Q: The target is large ribosomal subunit protein mL53 from Pleosporineae: MITRFLTDVRVTFNPFSPRSKPARLFLSLIPPDARSDGMKIESKMLPRHSKEPATLGVKFKDGKEMNLDLTNMRIPQVVEEVDRHSRSLARKEELAGN

The starting nanobody, numbered sequentially rather than by an antibody scheme, is: DVQLVESGGGLVQPGGSLRLSCAASGFNLRTYIIGWFRQAPGKEREFIGGINFNLDLKYYAVSVKGRFTISRDNSKNTLYLQMNSLRPEDTAVYYCAAIAASPRYPYNDEIYWGQGTLVTVSS

Backbone model:
Amino acid sequence: MITRFLTDVRVTFNPFSPRSKPARLFLSLIPPDARSDGMKIESKMLPRHSKEPATLGVKFKDGKEMNLDLTNMRIPQVVEEVDRHSRSLARKEELAGN
Amino acid sequence: DVQLVESGGGLVQPGGSLRLSCAASGFNLRTYIIGWFRQAPGKEREFIGGINFNLDLKYYAVSVKGRFTISRDNSKNTLYLQMNSLRPEDTAVYYCAAIAASPRYPYNDEIYWGQGTLVTVSS
Repeated sequence: MITRFLTDVRVTFNPFSPRSKPARLFLSLIPPDARSDGMKIESKMLPRHSKEPATLGVKFKDGKEMNLDLTNMRIPQVVEEVDRHSRSLARKEELAGN
Repeated sequence: DVQLVESGGGLVQPGGSLRLSCAASGFNLRTYIIGWFRQAPGKEREFIGGINFNLDLKYYAVSVKGRFTISRDNSKNTLYLQMNSLRPEDTAVYYCAAIAASPRYPYNDEIYWGQGTLVTVSS
């Protein structure tokens, strides 16, 4: 997963619920030094009996915000949604000579 | 191979305190969420709190927030549960559990359980 263009990550989930698997796997793919390198990471716990879906919010360096309902997503689909925009930013960076 | 060993259970009076330990081995730091569950006789296993070791993100159930505190040592391989202001309804078997991404298949995870440690809160 490409993380160098992410500035903010917010997950809302129950960490041990089977329905929250994509959310906890997404967090496992974030480098351990991401917070010390300036990424803002917030995690909010859903109550045990909540009917609300697990969600992922991401903000990119260009100010784009992405909000995903994880209910019917698997982790490869989540990674591809995030990586699609990161690859676009990487292309723009290359063309700008950065 | 992930292994979890709980310790520190016992008999304590109401209003007392107790600290549980969970020694963990075989973990990849990037993939660990480690937490505490409890199960009283005849009840469902209840999540009480946990930590994402990789990102140092902590979680607490409402039923224990403000009374129980999760911490870890500098080695990051031991999780502690400090239980304060204990009540008879806190009597349960306390389990340490971990979820880690498979080392071979990083888009999979597995749940690992400890054996449990009994906490009895009684006069």

A: All structures and binding effects discussed here are computed predictions, not experimental measurements.

Q: What does R30F in the binder's CDR1 do?

A: It scores far below the starting design. Arg30 rests against target Pro32, whereas the mutant has no reliably predicted pose. A rigid ring may suit this spot less than a flexible, charged chain does.

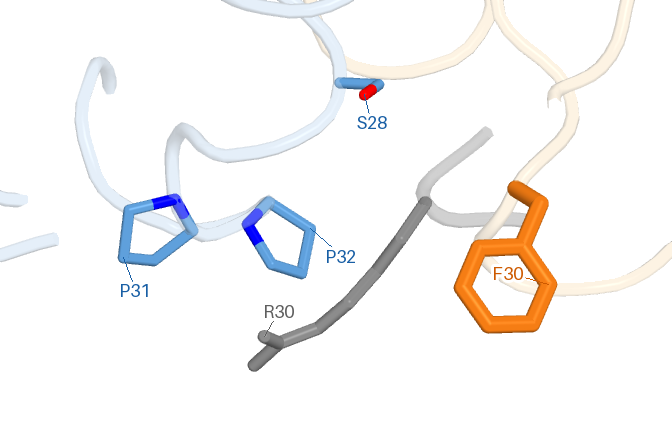
R30F near target Ser28, Pro31 and Pro32, with the old side chain gray, the new one orange and target residues blue. These views use one predicted model apiece and draw its polar contacts as dashes; a bond that most other predictions lack is treated as absent in the text.

Q: And Y107T, in CDR3?

A: This mutant scores about level with the start, which remains the working design. Tyr107 only grazes target Lys21, and threonine makes no lasting contact, so there seems little to lose. The backbones of binder Ala100 and Ala101 gain hydrogen bonds to target Arg24 and Ser28, without a net benefit.

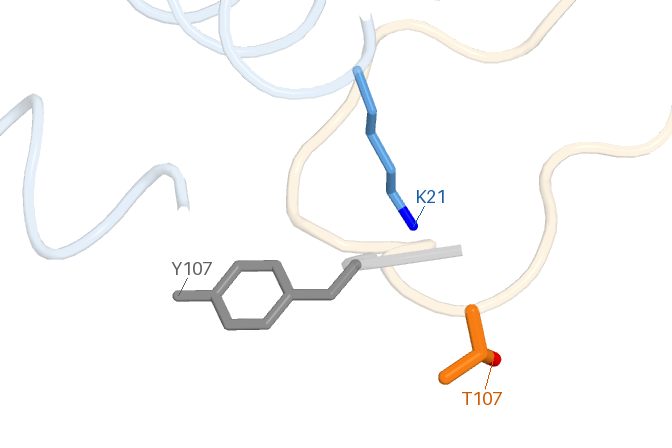
Y107T beside target Lys21.

Q: How does A97V, at the base of CDR3, fare?

A: It scores below the working design. Ala97 lightly brushes target Phe16, and with valine the binder cannot be placed with confidence. There may be too little room for a branched side chain.

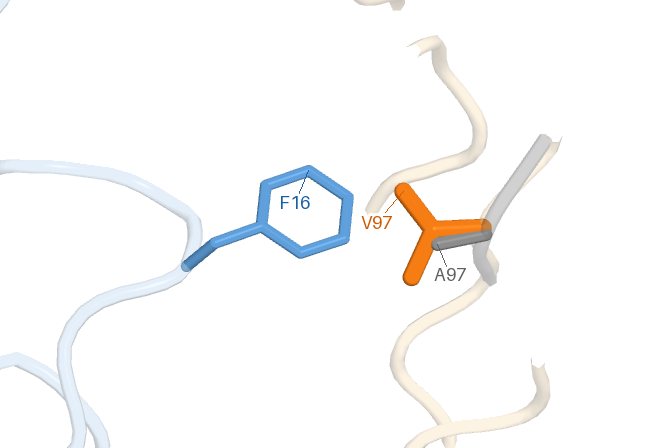
A97V with target Phe16.

Q: What about A101H, further along CDR3?

A: A101H scores above the working design and is carried forward. Alanine has no consistent partner, while histidine hydrogen-bonds to target Lys21. Binder Asn54 also gains a hydrogen bond to the backbone of target Leu27. The longer, polar side chain plausibly helps by reaching a polar part of the target helix.

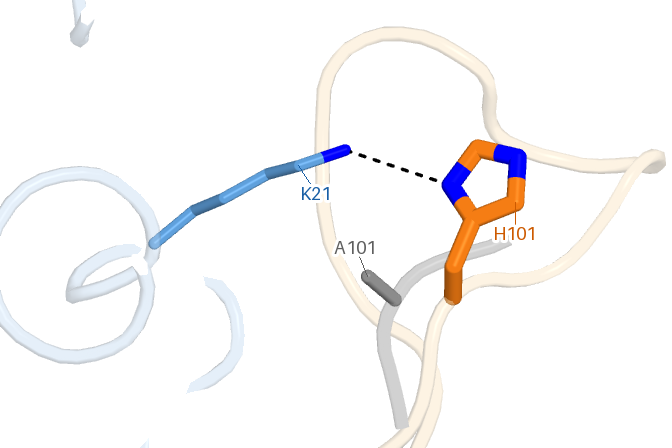
A101H and target Lys21.

Q: What happens with P106E in the same loop?

A: The mutant scores below the A101H working design. Pro106 hardly meets target Lys21, whereas glutamate makes a backbone hydrogen bond to it, lies against Leu25 and Ile75, and forms a salt bridge with Arg74. Binder Ala100 and His101 gain contacts too. However, the new Asn54 bond disappears, and binder Tyr59 leaves target Met45. Those losses, or the loss of proline's stiffness, may outweigh the gains.

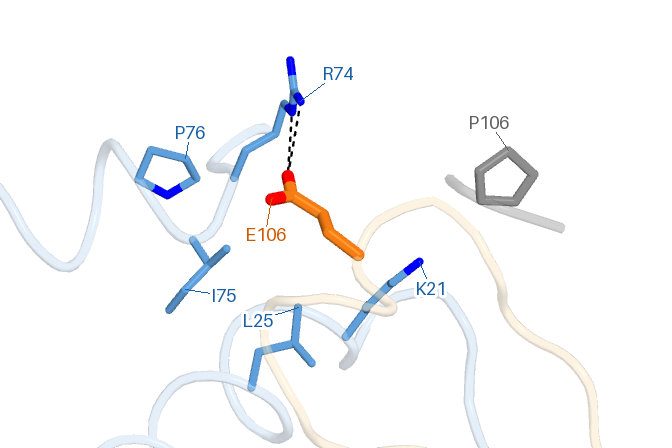
P106E among target Lys21, Leu25, Arg74 and Ile75.

Q: And P103V, at the other CDR3 proline?

A: It also scores below the working design. Neither residue holds a steady contact with the target. Binder His101 gains contact with target Leu25, and binder Ile111 with Phe16, but binder Asn54 and Leu57 lose their contacts with Leu27, and Tyr59 loses Met45. The effect looks indirect, perhaps through the shape of the loop.

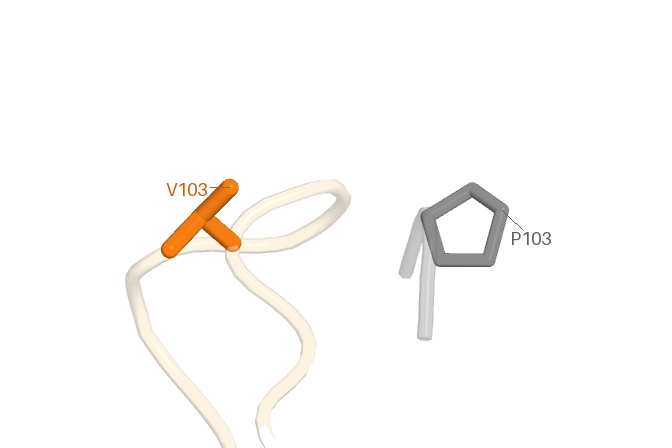
P103V, with no target residue near enough to show.

Q: How does I33L in CDR1 compare?

A: It scores far above the working design, which now carries both I33L and A101H. Ile33 touches target Phe13, Pro15, Phe16 and Arg24, and leucine keeps only Pro15 and Phe16. Meanwhile, binder Tyr32 settles against target Arg24 and Ser28, and binder Glu46 against Arg48, although binder Asn54 and Leu57 part from Pro32 and Leu27, respectively. Leucine branches further from the backbone than isoleucine, which may let its neighbours fit better.

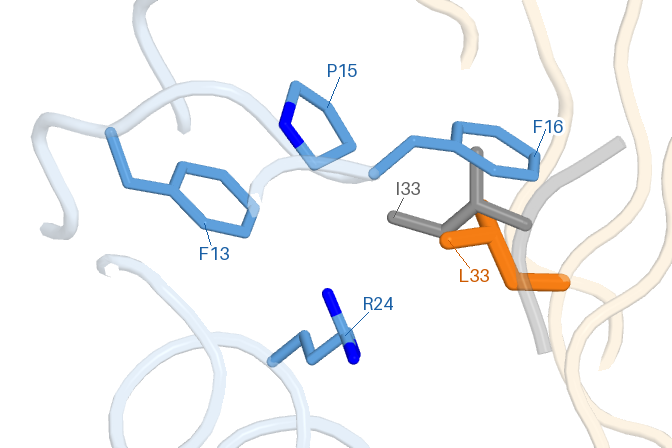
I33L with target Phe13, Pro15, Phe16 and Arg24.

Q: What does H101L do in that background?

A: It scores far below the working design. His101 by now hydrogen-bonds to target Ser28, while leucine only skims Arg24, Leu25 and Ser28. Binder Asp109 loses its salt bridge and packing with target Lys21, and binder Tyr32 loses Arg24, though binder Phe47 gains Pro15. Since alanine also does less well than histidine, hydrogen bonding probably matters here.

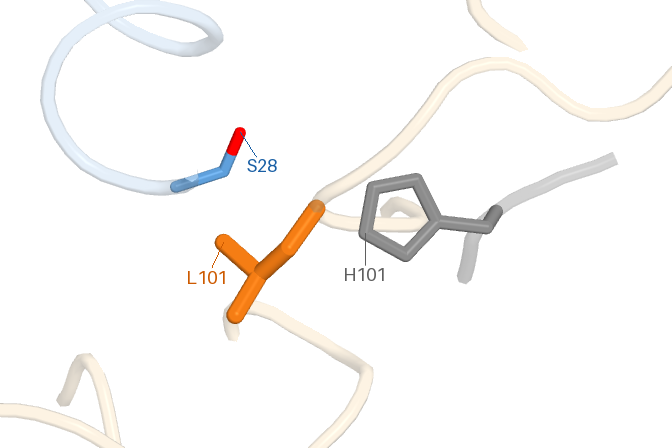
H101L next to target Ser28.

Q: What is the result of Y59D in CDR2?

A: This substitution scores far below the working design. Tyr59 lies across target Phe13, Pro15, Ser43 and Met45 and hydrogen-bonds to Ser43. Aspartate yields no dependable pose. A short, charged side chain is probably a poor match for this largely nonpolar patch.

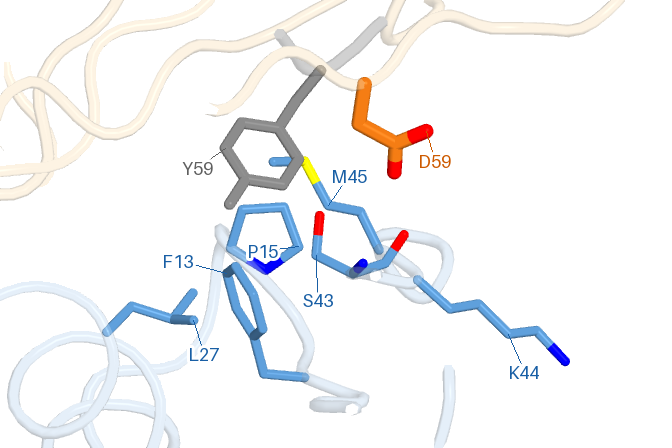
Y59D with target Phe13, Pro15, Ser43 and Met45.

Q: And Y59Q, with an uncharged replacement?

A: Again the mutant scores far below the working design. Glutamine keeps the hydrogen bond to target Ser43 and the contact with Met45, and binder Asn54 regains target Pro32. It loses Phe13 and Pro15, however, suggesting that the hydrogen bond cannot stand in for the ring's packing.

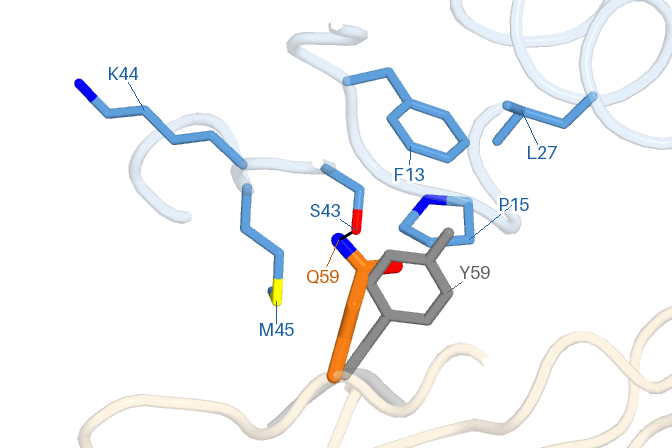
Y59Q near target Phe13, Pro15, Ser43 and Met45.

Q: Back in CDR3, what about A97F?

A: A97F scores far below the working design. Ala97 now sits directly against target Phe16, and the mutant gives no trustworthy arrangement of the complex. Two aromatic rings can pack well, but this one probably takes space that Phe16 needs.

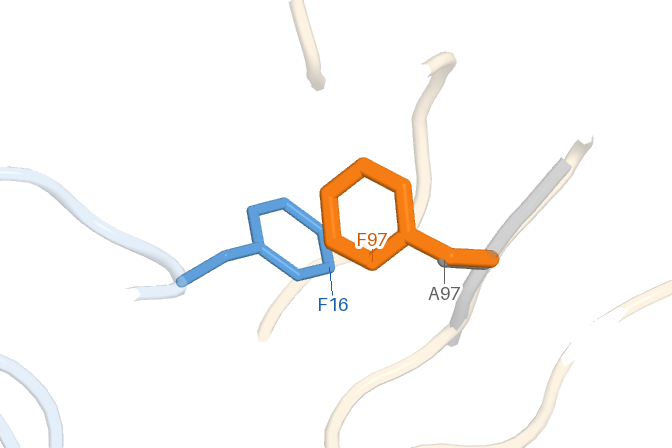
A97F beside target Phe16.

Q: How does L33W turn out?

A: Tryptophan scores far below the leucine of the working design. It keeps target Pro15 and reaches Phe13, Arg24 and Leu27, but gives up Phe16, and binder Glu46 loses target Arg48. As with isoleucine, touching more residues brings no advantage, so the fit against Pro15 and Phe16 seems to count for more.

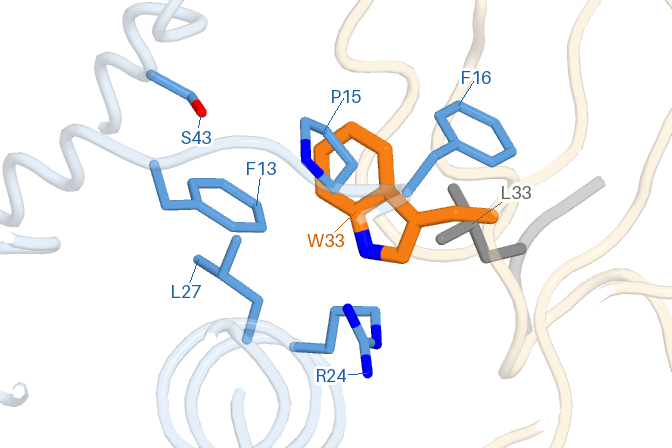
L33W among target Phe13, Pro15, Phe16, Arg24 and Leu27.

Q: What about G35K, at the end of CDR1?

A: It scores far below the working design. Gly35 is just within reach of target Phe16, and with lysine the binder's placement becomes uncertain. Glycine's lack of a side chain may leave room that a long, charged residue would fill.

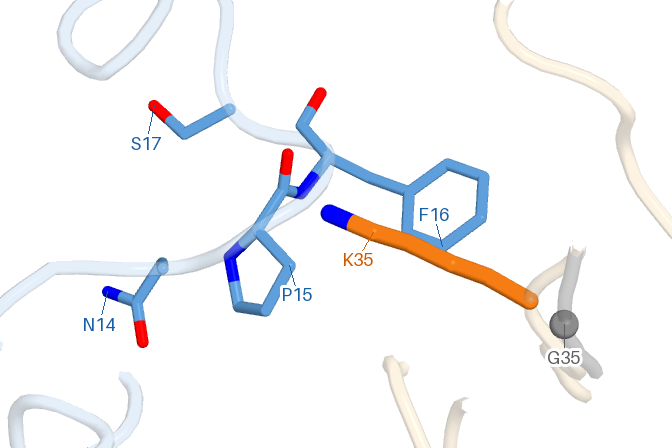
G35K with target Asn14, Pro15, Phe16 and Ser17.

Q: Where does Y59M land?

A: It scores below the working design, though the drop is smaller than with aspartate or glutamine. Methionine retains target Phe13 and Pro15 but loses Ser43 and Met45, the reverse of glutamine. This suggests that nonpolar contact with Phe13 and Pro15 is the larger part of tyrosine's contribution. Of the residues tried, only tyrosine covers both sides of the patch.

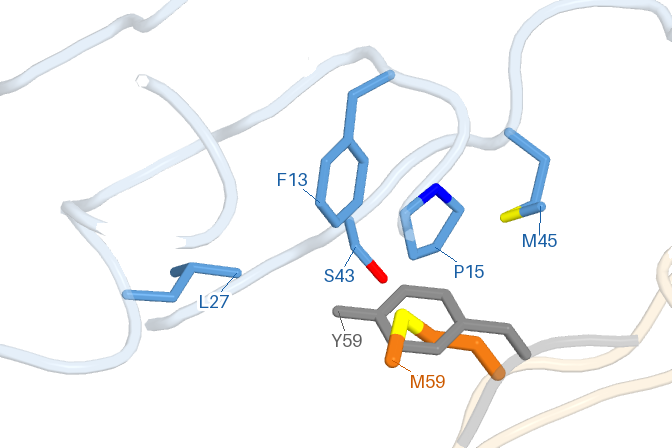
Y59M alongside target Phe13, Pro15, Ser43 and Met45.

Q: And G35H?

A: That mutant scores far below the working design. Where glycine merely brushes target Phe16, histidine contacts Pro15 and Arg24 and hydrogen-bonds to the latter, and the binder shifts. Binder Tyr32 and Leu33 gain backbone hydrogen bonds to Arg24, but Leu33 comes off Pro15 and Phe16, and binder Glu46 off Arg48. Added bulk appears to push the binder out of its preferred position.

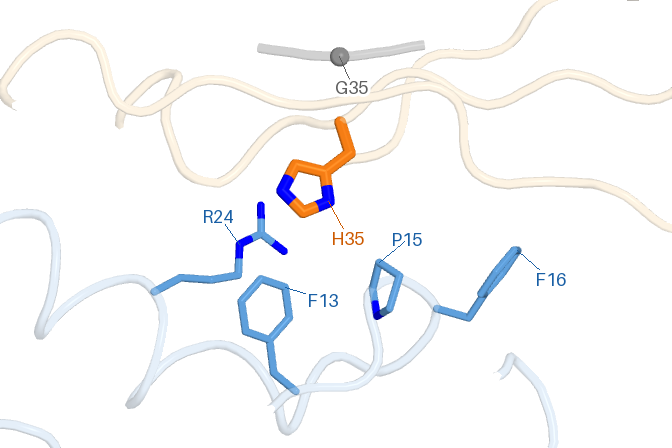
G35H near target Phe13, Pro15, Phe16 and Arg24.

Q: What does A97L give?

A: It scores far below the working design. Alanine's contact with target Phe16 gives way to a complex with no well-defined pose. Valine, phenylalanine and leucine are all hydrophobic and all do less well than alanine, which points to a size limit.

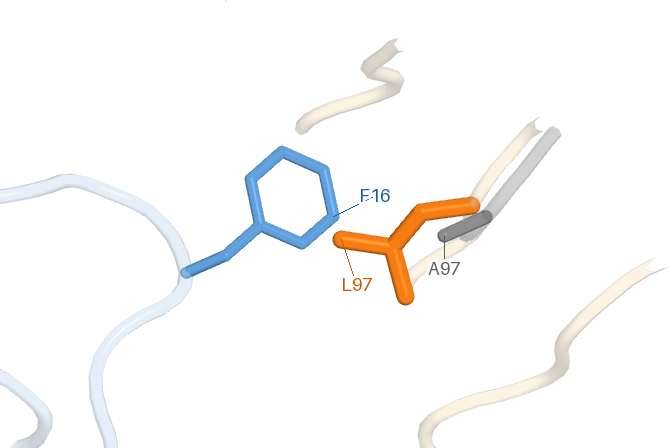
A97L and target Phe16.

Q: How does D56W in CDR2 fare?

A: D56W scores far below the working design. Asp56 makes only glancing contact with target Arg35, and the mutant cannot be positioned reliably. Losing a negative charge near arginine, or adding bulk to the loop, could matter, but the contacts do not explain so large a drop.

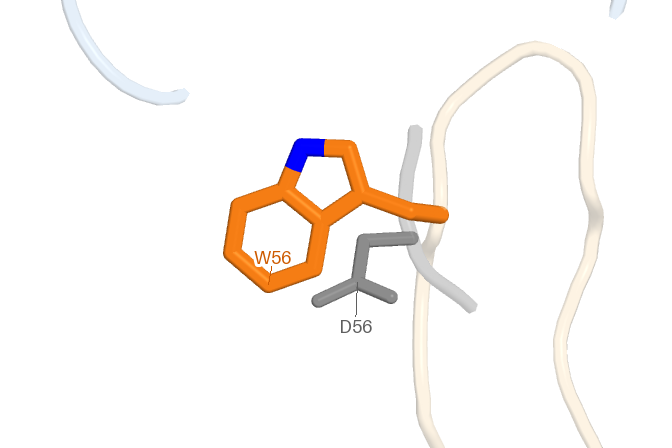
D56W, with no target residue close enough to appear.

Q: Which design is best overall?

A: The one carrying I33L and A101H, which scores far above the start and has a confidently predicted interface. Its sequence is: DVQLVESGGGLVQPGGSLRLSCAASGFNLRTYLIGWFRQAPGKEREFIGGINFNLDLKYYAVSVKGRFTISRDNSKNTLYLQMNSLRPEDTAVYYCAAIAHSPRYPYNDEIYWGQGTLVTVSS

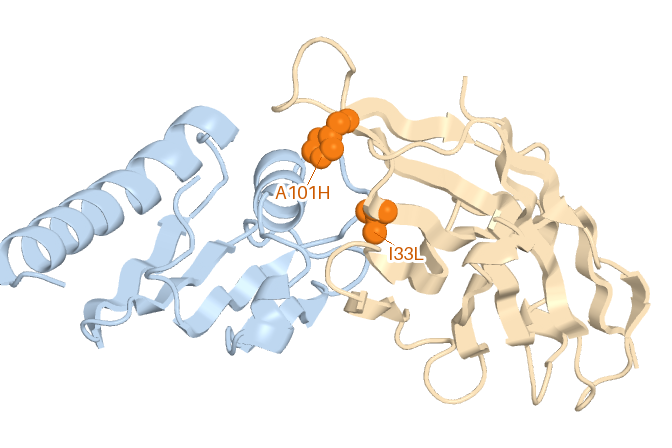
The final complex, with the target pale blue, the binder pale orange and the I33L and A101H side chains as orange spheres.

Q: What does this target want from a binder?

A: The predictions favor a close hydrophobic fit around target Phe16, supplied by binder Leu33, Phe37, Phe47, Ala97, Ile99 and Ile111. Leucine is preferred to isoleucine or tryptophan at 33, and positions 35 and 97 do best as glycine and alanine. Alongside, binder Tyr59 offers a ring for target Phe13, Pro15 and Met45 and a hydroxyl for Ser43, while binder Leu55, never varied, covers target Leu27, Ile30 and Ile41.

Along the target helix, the predictions favor polar partners: binder His101 for Ser28, Asn108 for Lys21, and the acidic Asp109 for Lys21 and Arg24, with Tyr32 lying against Arg24 and Ser28. Binder Tyr107 ends up against target Leu29, Ile75 and Pro76, so its early tolerance of threonine may no longer hold.

They disfavor bulk at binder positions 35 and 97, leucine at 101, and the aromatic replacements tried at 30 and 56. They also favor keeping Tyr59, Pro103 and Pro106, even where a substitution offers new contacts.